A phenylalanine on a loop was the most distinctive residue of this site on a DUF1934 domain-containing protein from Clostridia. It lay beside strands rich in nonpolar side chains, on a surface dotted with glutamates.

Target sequence: MTKDVLIRIVGLQSLGEADGQEPIELVIGGEYYYQNGSHYLRYEEMVEGFNEKTINYIKISPKGVEVRKKGLINVHMVFEKEKKNVTYYATPFGNIEMGISAARVHLQEGIDHLNAKVDYALEMNGEYVADCFLTIEAQSKDAGHFEI

Starting nanobody (VHH) sequence: DVQLVESGGGLVQPGGSLRLSCAASGFSSRFYFMGWFRQAPGKEREFIGAILVGLGLKYYADSEQGRFTISRDNSKNTLYLQMNSLRPEDTAVYYCAKGRFLLLLNVGAKDYAYWGQGTLVTVSS

Here is the predicted structure of the unmutated complex.
Amino acid sequence: MTKDVLIRIVGLQSLGEADGQEPIELVIGGEYYYQNGSHYLRYEEMVEGFNEKTINYIKISPKGVEVRKKGLINVHMVFEKEKKNVTYYATPFGNIEMGISAARVHLQEGIDHLNAKVDYALEMNGEYVADCFLTIEAQSKDAGHFEI
Amino acid sequence: DVQLVESGGGLVQPGGSLRLSCAASGFSSRFYFMGWFRQAPGKEREFIGAILVGLGLKYYADSEQGRFTISRDNSKNTLYLQMNSLRPEDTAVYYCAKGRFLLLLNVGAKDYAYWGQGTLVTVSS
């Protein structure tokens, strides 16, 4: 994996609705590094209507996936197989208690690509919301001869 | 099918007030975003603000701070935009939109899957 990567994040919620069930996709440039047995992705995003950035850190390891947002939005989400993790999603307009019950965490590694899949149940303020399917992919921007 | 119908647009004098409505139907989700956007002639569509239905959390674009208020009547499944201290530069077609809740709270125009046809607001003396 090169330091500069293309990151693709695909999210799907299964709500049982007949419409509005299309996956949401984010494709963005970011940074990759590997440290202490874990893969790290870093990218920046802008919140529409605000000038302040949010910095995203994604840690991927055999133990699970962690997503940390810092800035305008602050949250630390932990996806551990067969565990429920509770976190607080801090926004400019209030806080949301999120419950994340990951059923599956699957990691596939290659020389120039990384693929993580997470299946989880989402709760908000104690109320079940949806079953969710998250895919996080990273690919070297030059898929040639770069090394991790 | 999801349907969004805006109403309440019209001609208003500078400094006046107007309340827009968005009647929503055709879905049963308990948690989702409803947003207001506008588009002036020859300009890009602009985000005004949004509400996370189910939790009542609201957020507004910085440029609209203090003049516009989003509210909702759950019994009628109707979203409102109260606009005060209107200016000629507020002249635009106003749209409501429905988006999906995921990991991100910042939902841009491309993340809203359903749009109304819009209602025209003209601010002129």
């Amino acid at each position: 994996m090169t330091k500069d990567v293309l990151i693709r994040i695909v999210g799907l919620q299964s709500l049982g609705e007949a419409d509005g069930q299309e996956p949401i996709e984010l494709v963005i440039g970011g940074e990759y590094y590997y440290q202490n047995g874990s893969h790290y992705l870093r990218y920046e995003e802008m919140v529409e209507g605000f000038n302040e950035k949010t910095i995203n850190y994604i840690k991927i390891s055999p133990k699970g996936v962690e997503v940390r947002k810092k800035g305008l939005i602050n949250v630390h989400m932990v996806f551990e197989k067969e565990k429920k993790n509770v976190t607080y999603y801090a926004t400019p307009f209030g806080n949301i208690e999120m419950g994340i019950s990951a059923a599956r965490v699957h990691l596939q590694e290659g020389i120039d690509h990384l693929n993580a899949k997470v299946d989880y149940a989402l709760e908000m303020n104690g109320e079940y919301v949806a079953d969710c399917f998250l895919t996080i992919e990273a690919q070297s921007k030059d898929a040639g001869h770069f090394e991790i | 099918d999801v349907q969004l119908v805006e109403s309440g647009g019209g001609l208003v004098q500078p400094g006046g007030s107007l309340r827009l409505s968005c009647a929503a139907s055709g879905f049963s989700s308990r948690f989702y975003f409803m947003g207001w956007f506008r588009q002036a002639p020859g300009k890009e569509r602009e985000f005004i603000g949004a509400i996370l239905v189910g939790l009542g959390l609201k957020y507004y674009a910085d440029s609209e701070q203090g003049r516009f208020t989003i509210s909702r009547d759950n019994s009628k499944n109707t979203l409102y935009l109260q606009m005060n201290s209107l200016r000629p530069e507020d002249t635009a077609v106003y749209y409501c939109a429905k988006g999906r809740f995921l990991l991100l709270l910042n939902v841009g125009a491309k993340d809203y899957a359903y749009w109304g046809q819009g209602t025209l607001v003209t601010v002129s003396s």

All structures and binding effects here were computed, so experiments might tell a different story. Numbering runs sequentially along each chain and follows no antibody scheme.

At the outset, that phenylalanine, F93, met the binder's Y59 in CDR2, while L55 and L57 of the same loop covered target I96. In CDR1, R30 formed a salt bridge with target E127, and F31 lay against target E127 and V129. The leucine-rich CDR3 reached target Q13, I24, Y89 and M124.

## Variant 1: positions 33, 100 and 105

Mutating F to I at position 33, R to K at position 100 and L to V at position 105 gave a variant predicted to bind better than the start. The shorter V105 left target T91 for V47, I73 and P92, nonpolar company that suits valine. K100 kept target I24 but lost the arginine's hold on E22, and I33 grazed target F93. Binder Y59 also gained target P92. Improved hydrophobic packing may explain the gain, and all three mutations entered the working design.

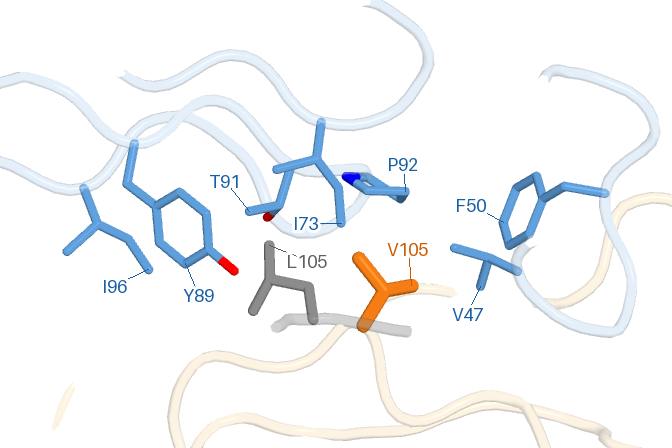
L to V at position 105, with the old side chain gray, the new one orange and target residues, including V47, I73 and P92, blue. The close-ups each come from a single predicted structure, whose polar contacts are dashed; the description keeps to bonds found in a majority of the models.

## Variant 2: positions 29 and 50

With S to F at position 29 and A to G at position 50, the binder badly underperformed the working design in silico. S29 had hydrogen-bonded to the backbone of target L15, and A50 had rested on target F93. Phenylalanine lacks the hydroxyl and glycine the methyl for those jobs, but no reliable pose emerged to show what happened.

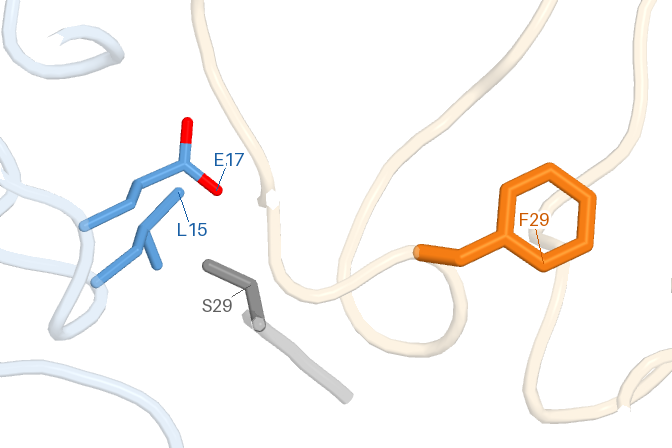
S to F at position 29, laid onto the earlier design's pose beside target L15 and E17.

## Variant 3: positions 29, 58 and 103

The combination of S to L at position 29, K to V at position 58 and L to F at position 103 was predicted to bind far worse. L103 had nestled among target Y89, M98 and L122, where a rigid ring may fit poorly, and leucine could not supply the hydrogen bond of S29. The variant could not be placed with confidence, leaving both explanations tentative.

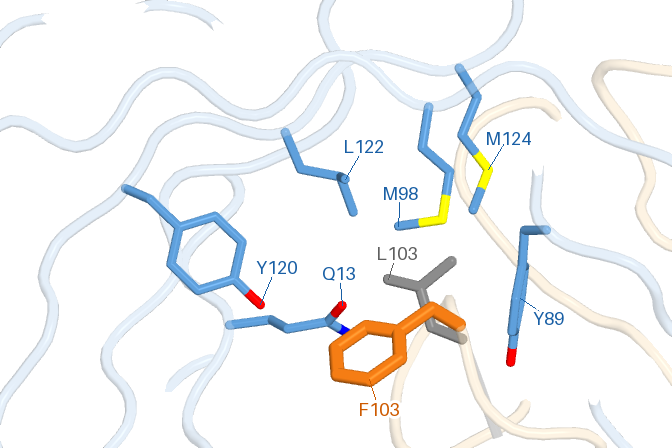
L to F at position 103, with target Y89, M98 and L122.

## Variant 4: positions 58 and 101

Changing K to V at position 58 and F to M at position 101 left predicted binding about the same. Methionine, flexible and still nonpolar, covered target G11, Q13 and I24 much as the ring had, though it missed L12. Position 58 only brushed target F93 either way. Neither mutation was kept.

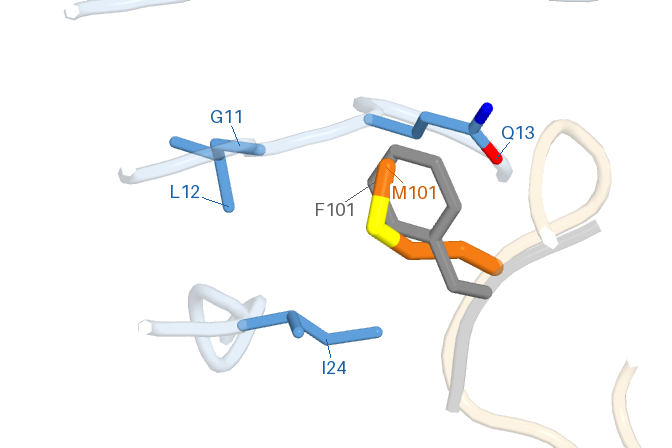
F to M at position 101, against target G11, L12, Q13 and I24.

## Variant 5: positions 100, 105 and 114

A variant with K to H at position 100, V to W at position 105 and Y to R at position 114 roughly matched the working design in silico and was set aside. The pose shifted, with the bulky W105 meeting target V67, K69 and M77 in place of V47, I73 and P92. H100 stayed on target I24, while R114 lost the tyrosine's hydrogen bond to the target D19 backbone. Gains and losses apparently cancelled.

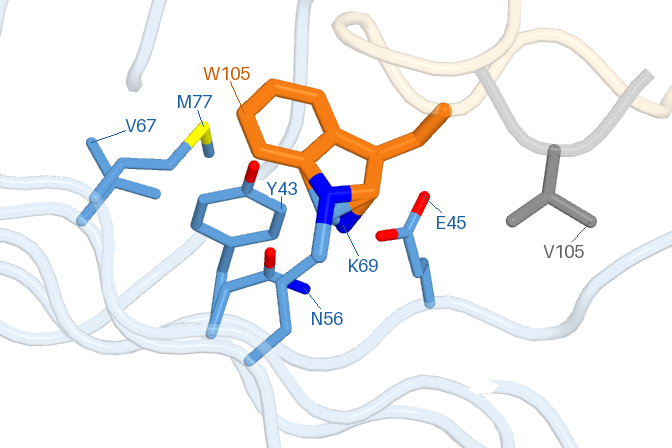
V to W at position 105 near target V67, K69 and M77, with the old binder laid onto the new pose.

## Variant 6: positions 102 and 104

Trimming L to V at position 102 and L to V at position 104 made no real difference to predicted binding. V102 kept its backbone hydrogen bond to target Q13 and its contact with M124, adding L15 and V129. V104, however, let go of target I24, perhaps offsetting that extra packing. The working design retained both leucines.

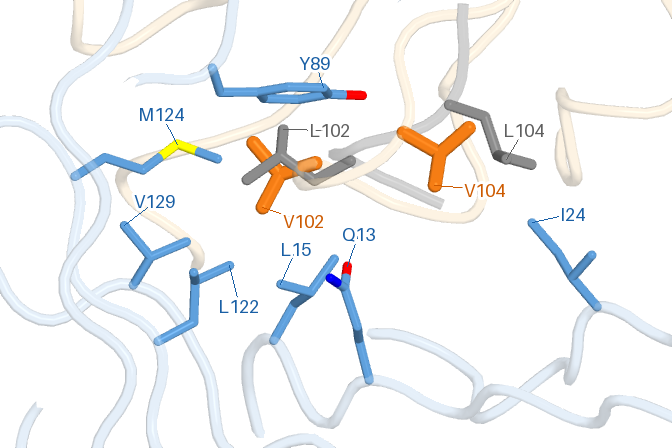
L to V at positions 102 and 104, with target Q13, I24, M124 and V129.

## Variant 7: positions 31 and 52

Introducing F to K at position 31 and L to D at position 52 produced a binder predicted to bind worse. K31 formed a salt bridge with target E127 and still touched V129, but an exposed ion pair may be worth less than aromatic packing. D52 lost the leucine's light contact with target F93 and I96, a greasy patch ill suited to a carboxylate.

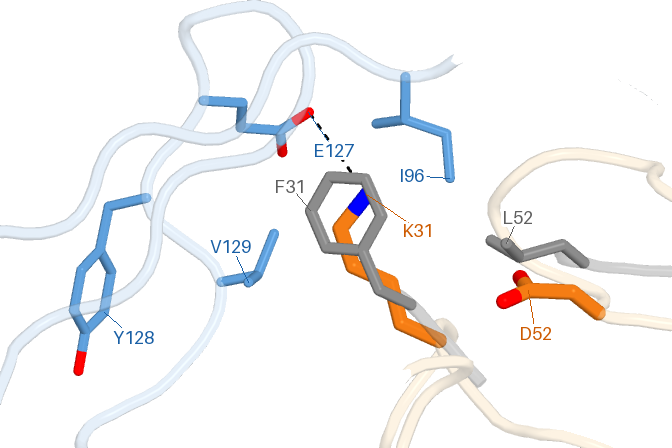
F to K at position 31 and L to D at position 52, with target I96, E127 and V129.

## Variant 8: positions 29, 59 and 102

Together, S to R at position 29, Y to M at position 59 and L to S at position 102 came out about level in silico and were not adopted. R29 traded a hydrogen bond for packing against target L15, and M59 covered target F50, P92 and F93 as tyrosine had. S102 gave up target M124 and the backbone bond to Q13. The contacts did not explain why that cost so little.

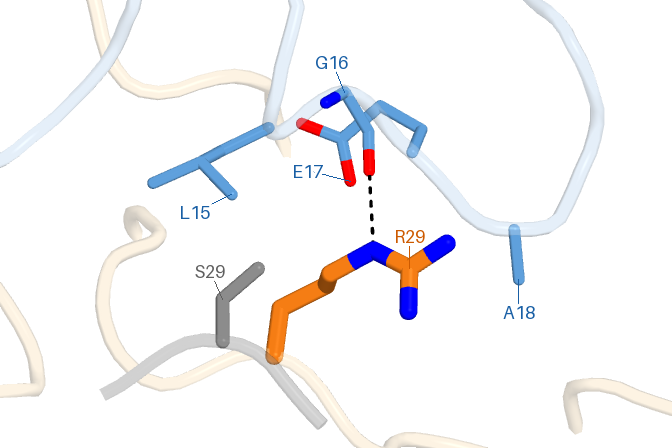
S to R at position 29, beside target L15, G16, E17 and A18.

## Variant 9: positions 29, 31 and 103

The binder carrying S to H at position 29, F to N at position 31 and L to V at position 103 underperformed in silico. V103 preserved the backbone hydrogen bond to target Y89 but seemed too short to pack against Y89, M98 and L122. N31 lost target E127, while H29 leaned on target L15 and D19 without the serine's hydrogen bond. Thinner nonpolar packing was a plausible cause.

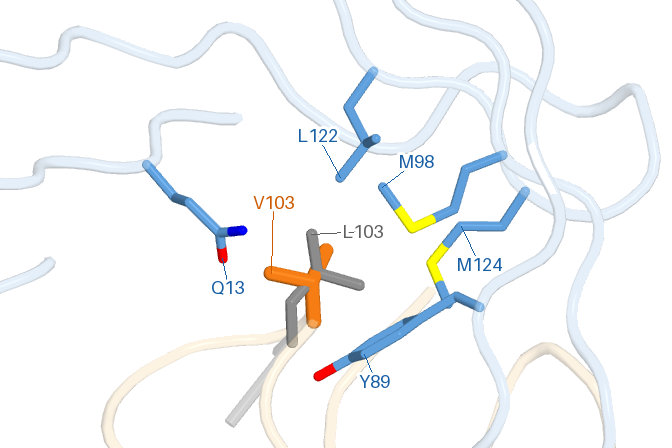
L to V at position 103, facing target Y89, M98 and L122.

## Variant 10: positions 31, 33 and 103

After F to Y at position 31, I to P at position 33 and L to I at position 103, the nanobody was predicted to bind worse. Y31 kept its packing and added a hydrogen bond to target E127, but P33 lost touch with target F93. I103 retained target M98 and L122 and gained M124, yet lost Y89, backbone bond included. Branching nearer the backbone may have unsettled CDR3, since binder L104 and V105 also shed contacts.

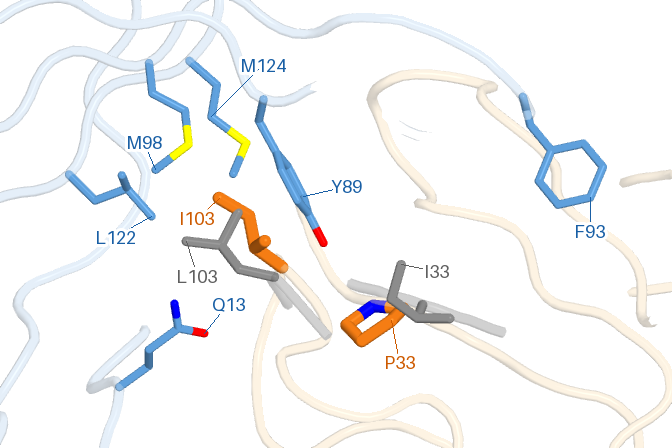
L to I at position 103 and I to P at position 33, with target Y89, F93, M98 and L122.

## Variant 11: positions 27, 50 and 101

Mutations of F to N at position 27, A to V at position 50 and F to S at position 101 left computed binding essentially unchanged, and none was retained. V50 still sat on target F93. S101 replaced the ring's broad packing with a hydrogen bond to the target Q13 backbone, although binder L102 lost its own bond to that residue. New hydrogen bonding from binder S28 to target D19, which N27 skimmed, may have compensated.

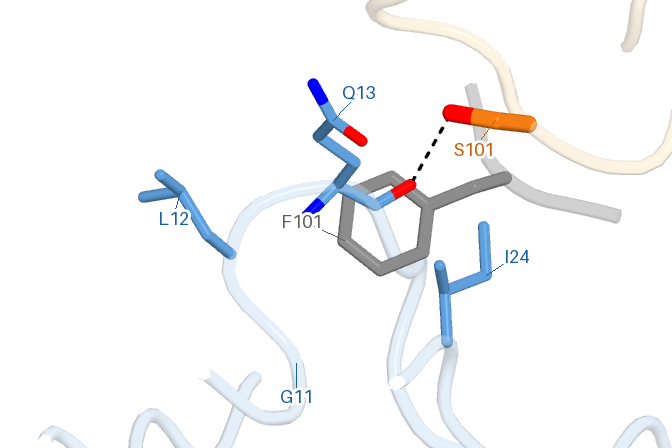
F to S at position 101, with target G11, L12, Q13 and I24.

## Variant 12: positions 58, 101 and 107

With K to T at position 58, F to S at position 101 and V to G at position 107, the variant outperformed the working design in silico and replaced it. The pose moved: S101 met target S14, G107 released target F50, and T58 remained marginal. Binder F31 gained target Y128 and binder L103 gained target L15, while the R30 salt bridge broke. Smaller CDR3 residues may have let the binder resettle, though no single mutation could be credited.

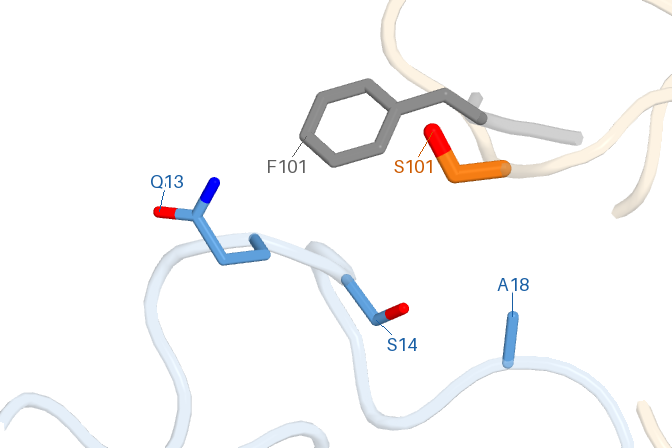
F to S at position 101 near target Q13, S14 and A18, with the old binder laid onto the new pose.

## Variant 13: positions 29, 50 and 111

Combining S to K at position 29, A to Y at position 50 and D to V at position 111 yielded a design predicted to bind far worse, with no trustworthy pose. S29 and D111 had made only glancing contact with target D19 and F50, respectively. Binder A50 had directly faced target F93, so tyrosine may have overfilled a space that accommodated alanine or valine.

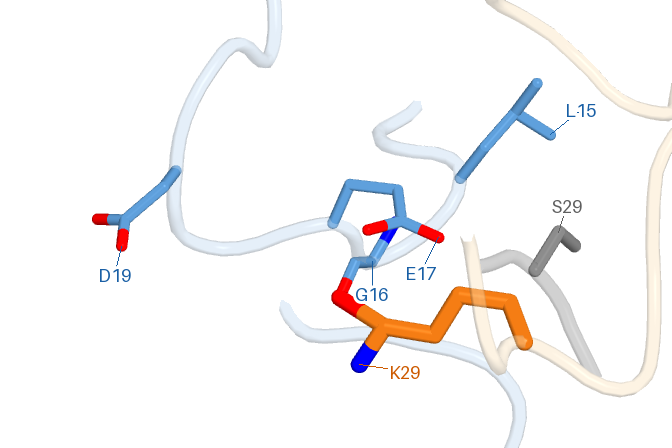
S to K at position 29, near target L15, E17 and D19.

## Variant 14: positions 29, 101 and 105

The set of S to Y at position 29, S to N at position 101 and V to I at position 105 underperformed in silico. In a shifted pose, I105 touched target T91, whereas valine had engaged F50, L72 and I73. That lost hydrophobic contact perhaps outweighed Y29's new packing on target L15 and D19 and its hydrogen bond to the latter's backbone. N101 moved from target S14 to I24.

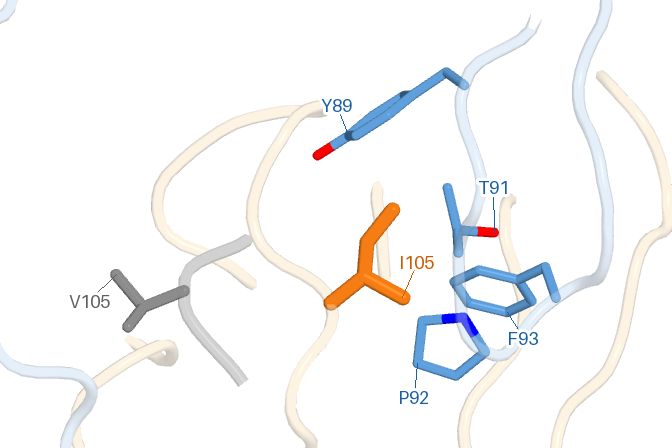
V to I at position 105 near target Y89, T91 and P92, with the old binder laid onto the new pose.

## Variant 15: positions 31, 100 and 103

A binder with F to W at position 31, K to N at position 100 and L to F at position 103 was predicted to bind much worse. W31 exchanged target Y128 for M124, F103 exchanged target L15 for Q13, and N100 made only faint contact. The larger rings may have driven the accompanying change of pose, in which binder L55 left target M124 and E127 for I96.

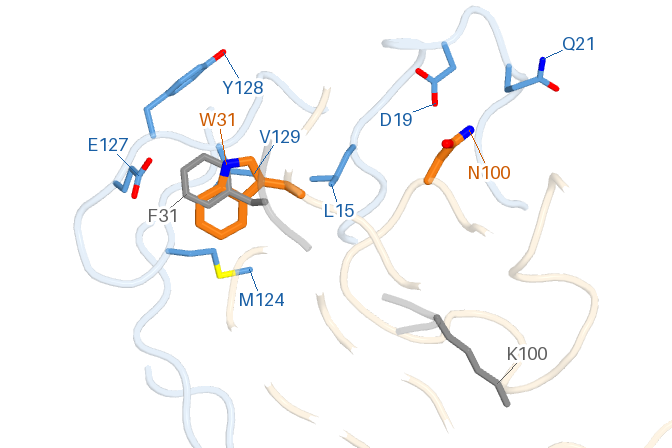
F to W at position 31 and K to N at position 100, with target Q21, M124, E127 and V129.

## Variant 16: positions 106 and 108

Changing N to S at position 106 and G to A at position 108 made the design underperform severely in silico. N106 had lain against target F50, which the shorter serine hardly reached, and A108 only grazed target E48. The binder shifted, restoring the R30 salt bridge but pulling F31 off target Y128. The local contacts seemed too modest for so large a drop, and losing glycine's flexibility may have contributed.

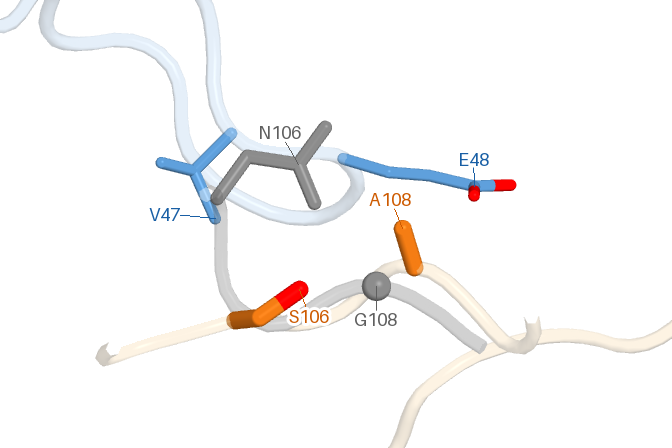
N to S at position 106 and G to A at position 108 beside target V47 and E48, with the old binder laid onto the new pose.

## Variant 17: positions 28 and 102

The pairing of S to T at position 28 and L to V at position 102 was predicted to bind better and became the working design. V102 kept target M124 and added V129 and a backbone hydrogen bond to Q13. As the pose adjusted, binder Y59 and A61 reached target F50 and G49, respectively. T28 made no lasting contact, so valine was the likelier contributor, although it was never tested alone and had brought no net gain in the context of variant 6.

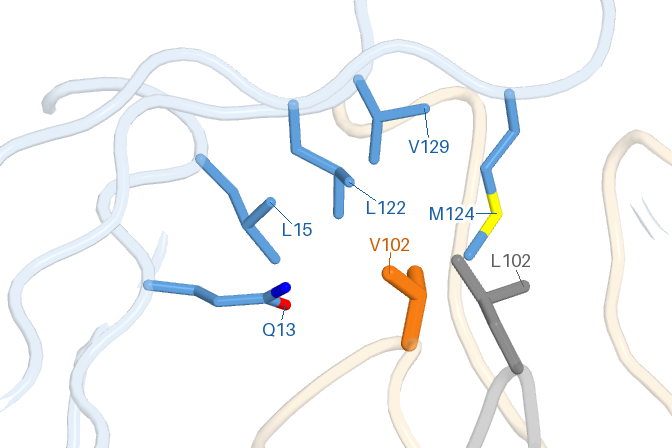
L to V at position 102, with target Q13, M124 and V129.

## Variant 18: positions 59, 106 and 107

With Y to K at position 59, N to S at position 106 and G to E at position 107, the nanobody underperformed in silico. K59 still lay across target F50, P92 and F93, but brought a charge to that nonpolar patch. The main-chain hydrogen bond with target E48 passed from position 106 to E107, while framework residues A61 and D62 lost their hold on target G49 and F50. Either change could have hurt.

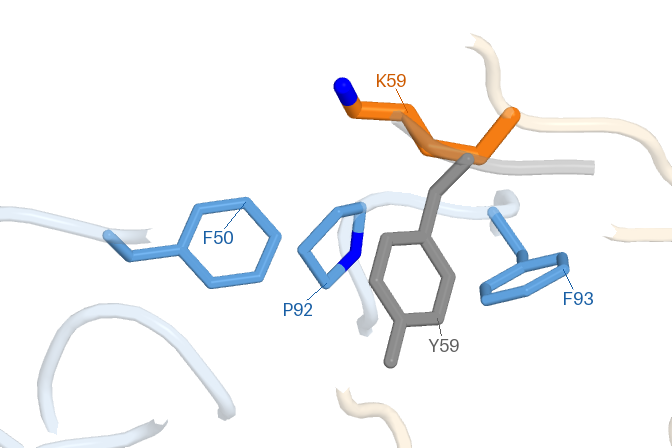
Y to K at position 59, against target F50, P92 and F93.

## The final design and what the target wants

Variant 17 was the best overall, predicted to bind far better than the start, with moderate confidence in its modelled interface. It carried the new residues T28, I33, T58, K100, S101, V102, V105 and G107.

Final sequence: DVQLVESGGGLVQPGGSLRLSCAASGFTSRFYIMGWFRQAPGKEREFIGAILVGLGLTYYADSEQGRFTISRDNSKNTLYLQMNSLRPEDTAVYYCAKGKSVLLVNGGAKDYAYWGQGTLVTVSS

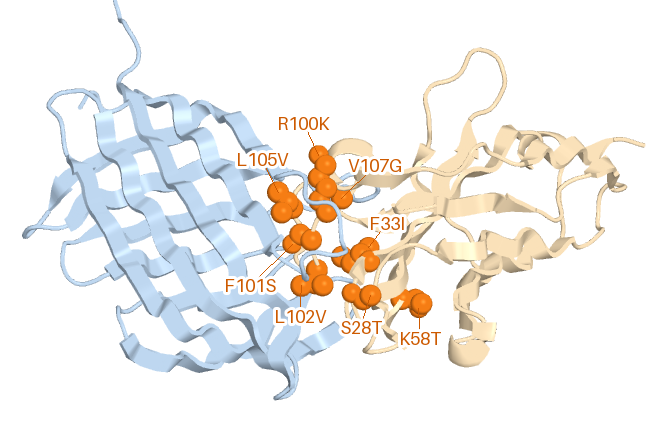
The final complex, with the target pale blue, the binder pale orange and side chains that differ from the start as orange spheres.

The predictions favored a nonpolar collar around target F93, built from binder I33, A50, L52, L57 and Y59, with valine tolerated at 50 and methionine at 59. In CDR3 they favored aliphatic side chains: V102 on target M124 and V129, L103 on target Y89 and M98, L104 on target V47, I73 and P92, and V105 on target I24. Backbone hydrogen bonds to target Q13, E48, G49 and Y89 framed that packing, while binder position 101 accepted large or small residues.

Every variant that replaced binder F31, L103 or N106 fared worse, though always with other mutations present. With that caveat, the predictions favored keeping those residues and avoiding charge at 52 and 59, glycine or a large ring at 50, and most replacements of S29. Overall, they rewarded well-fitted hydrophobic contact more than salt bridges to this acidic target.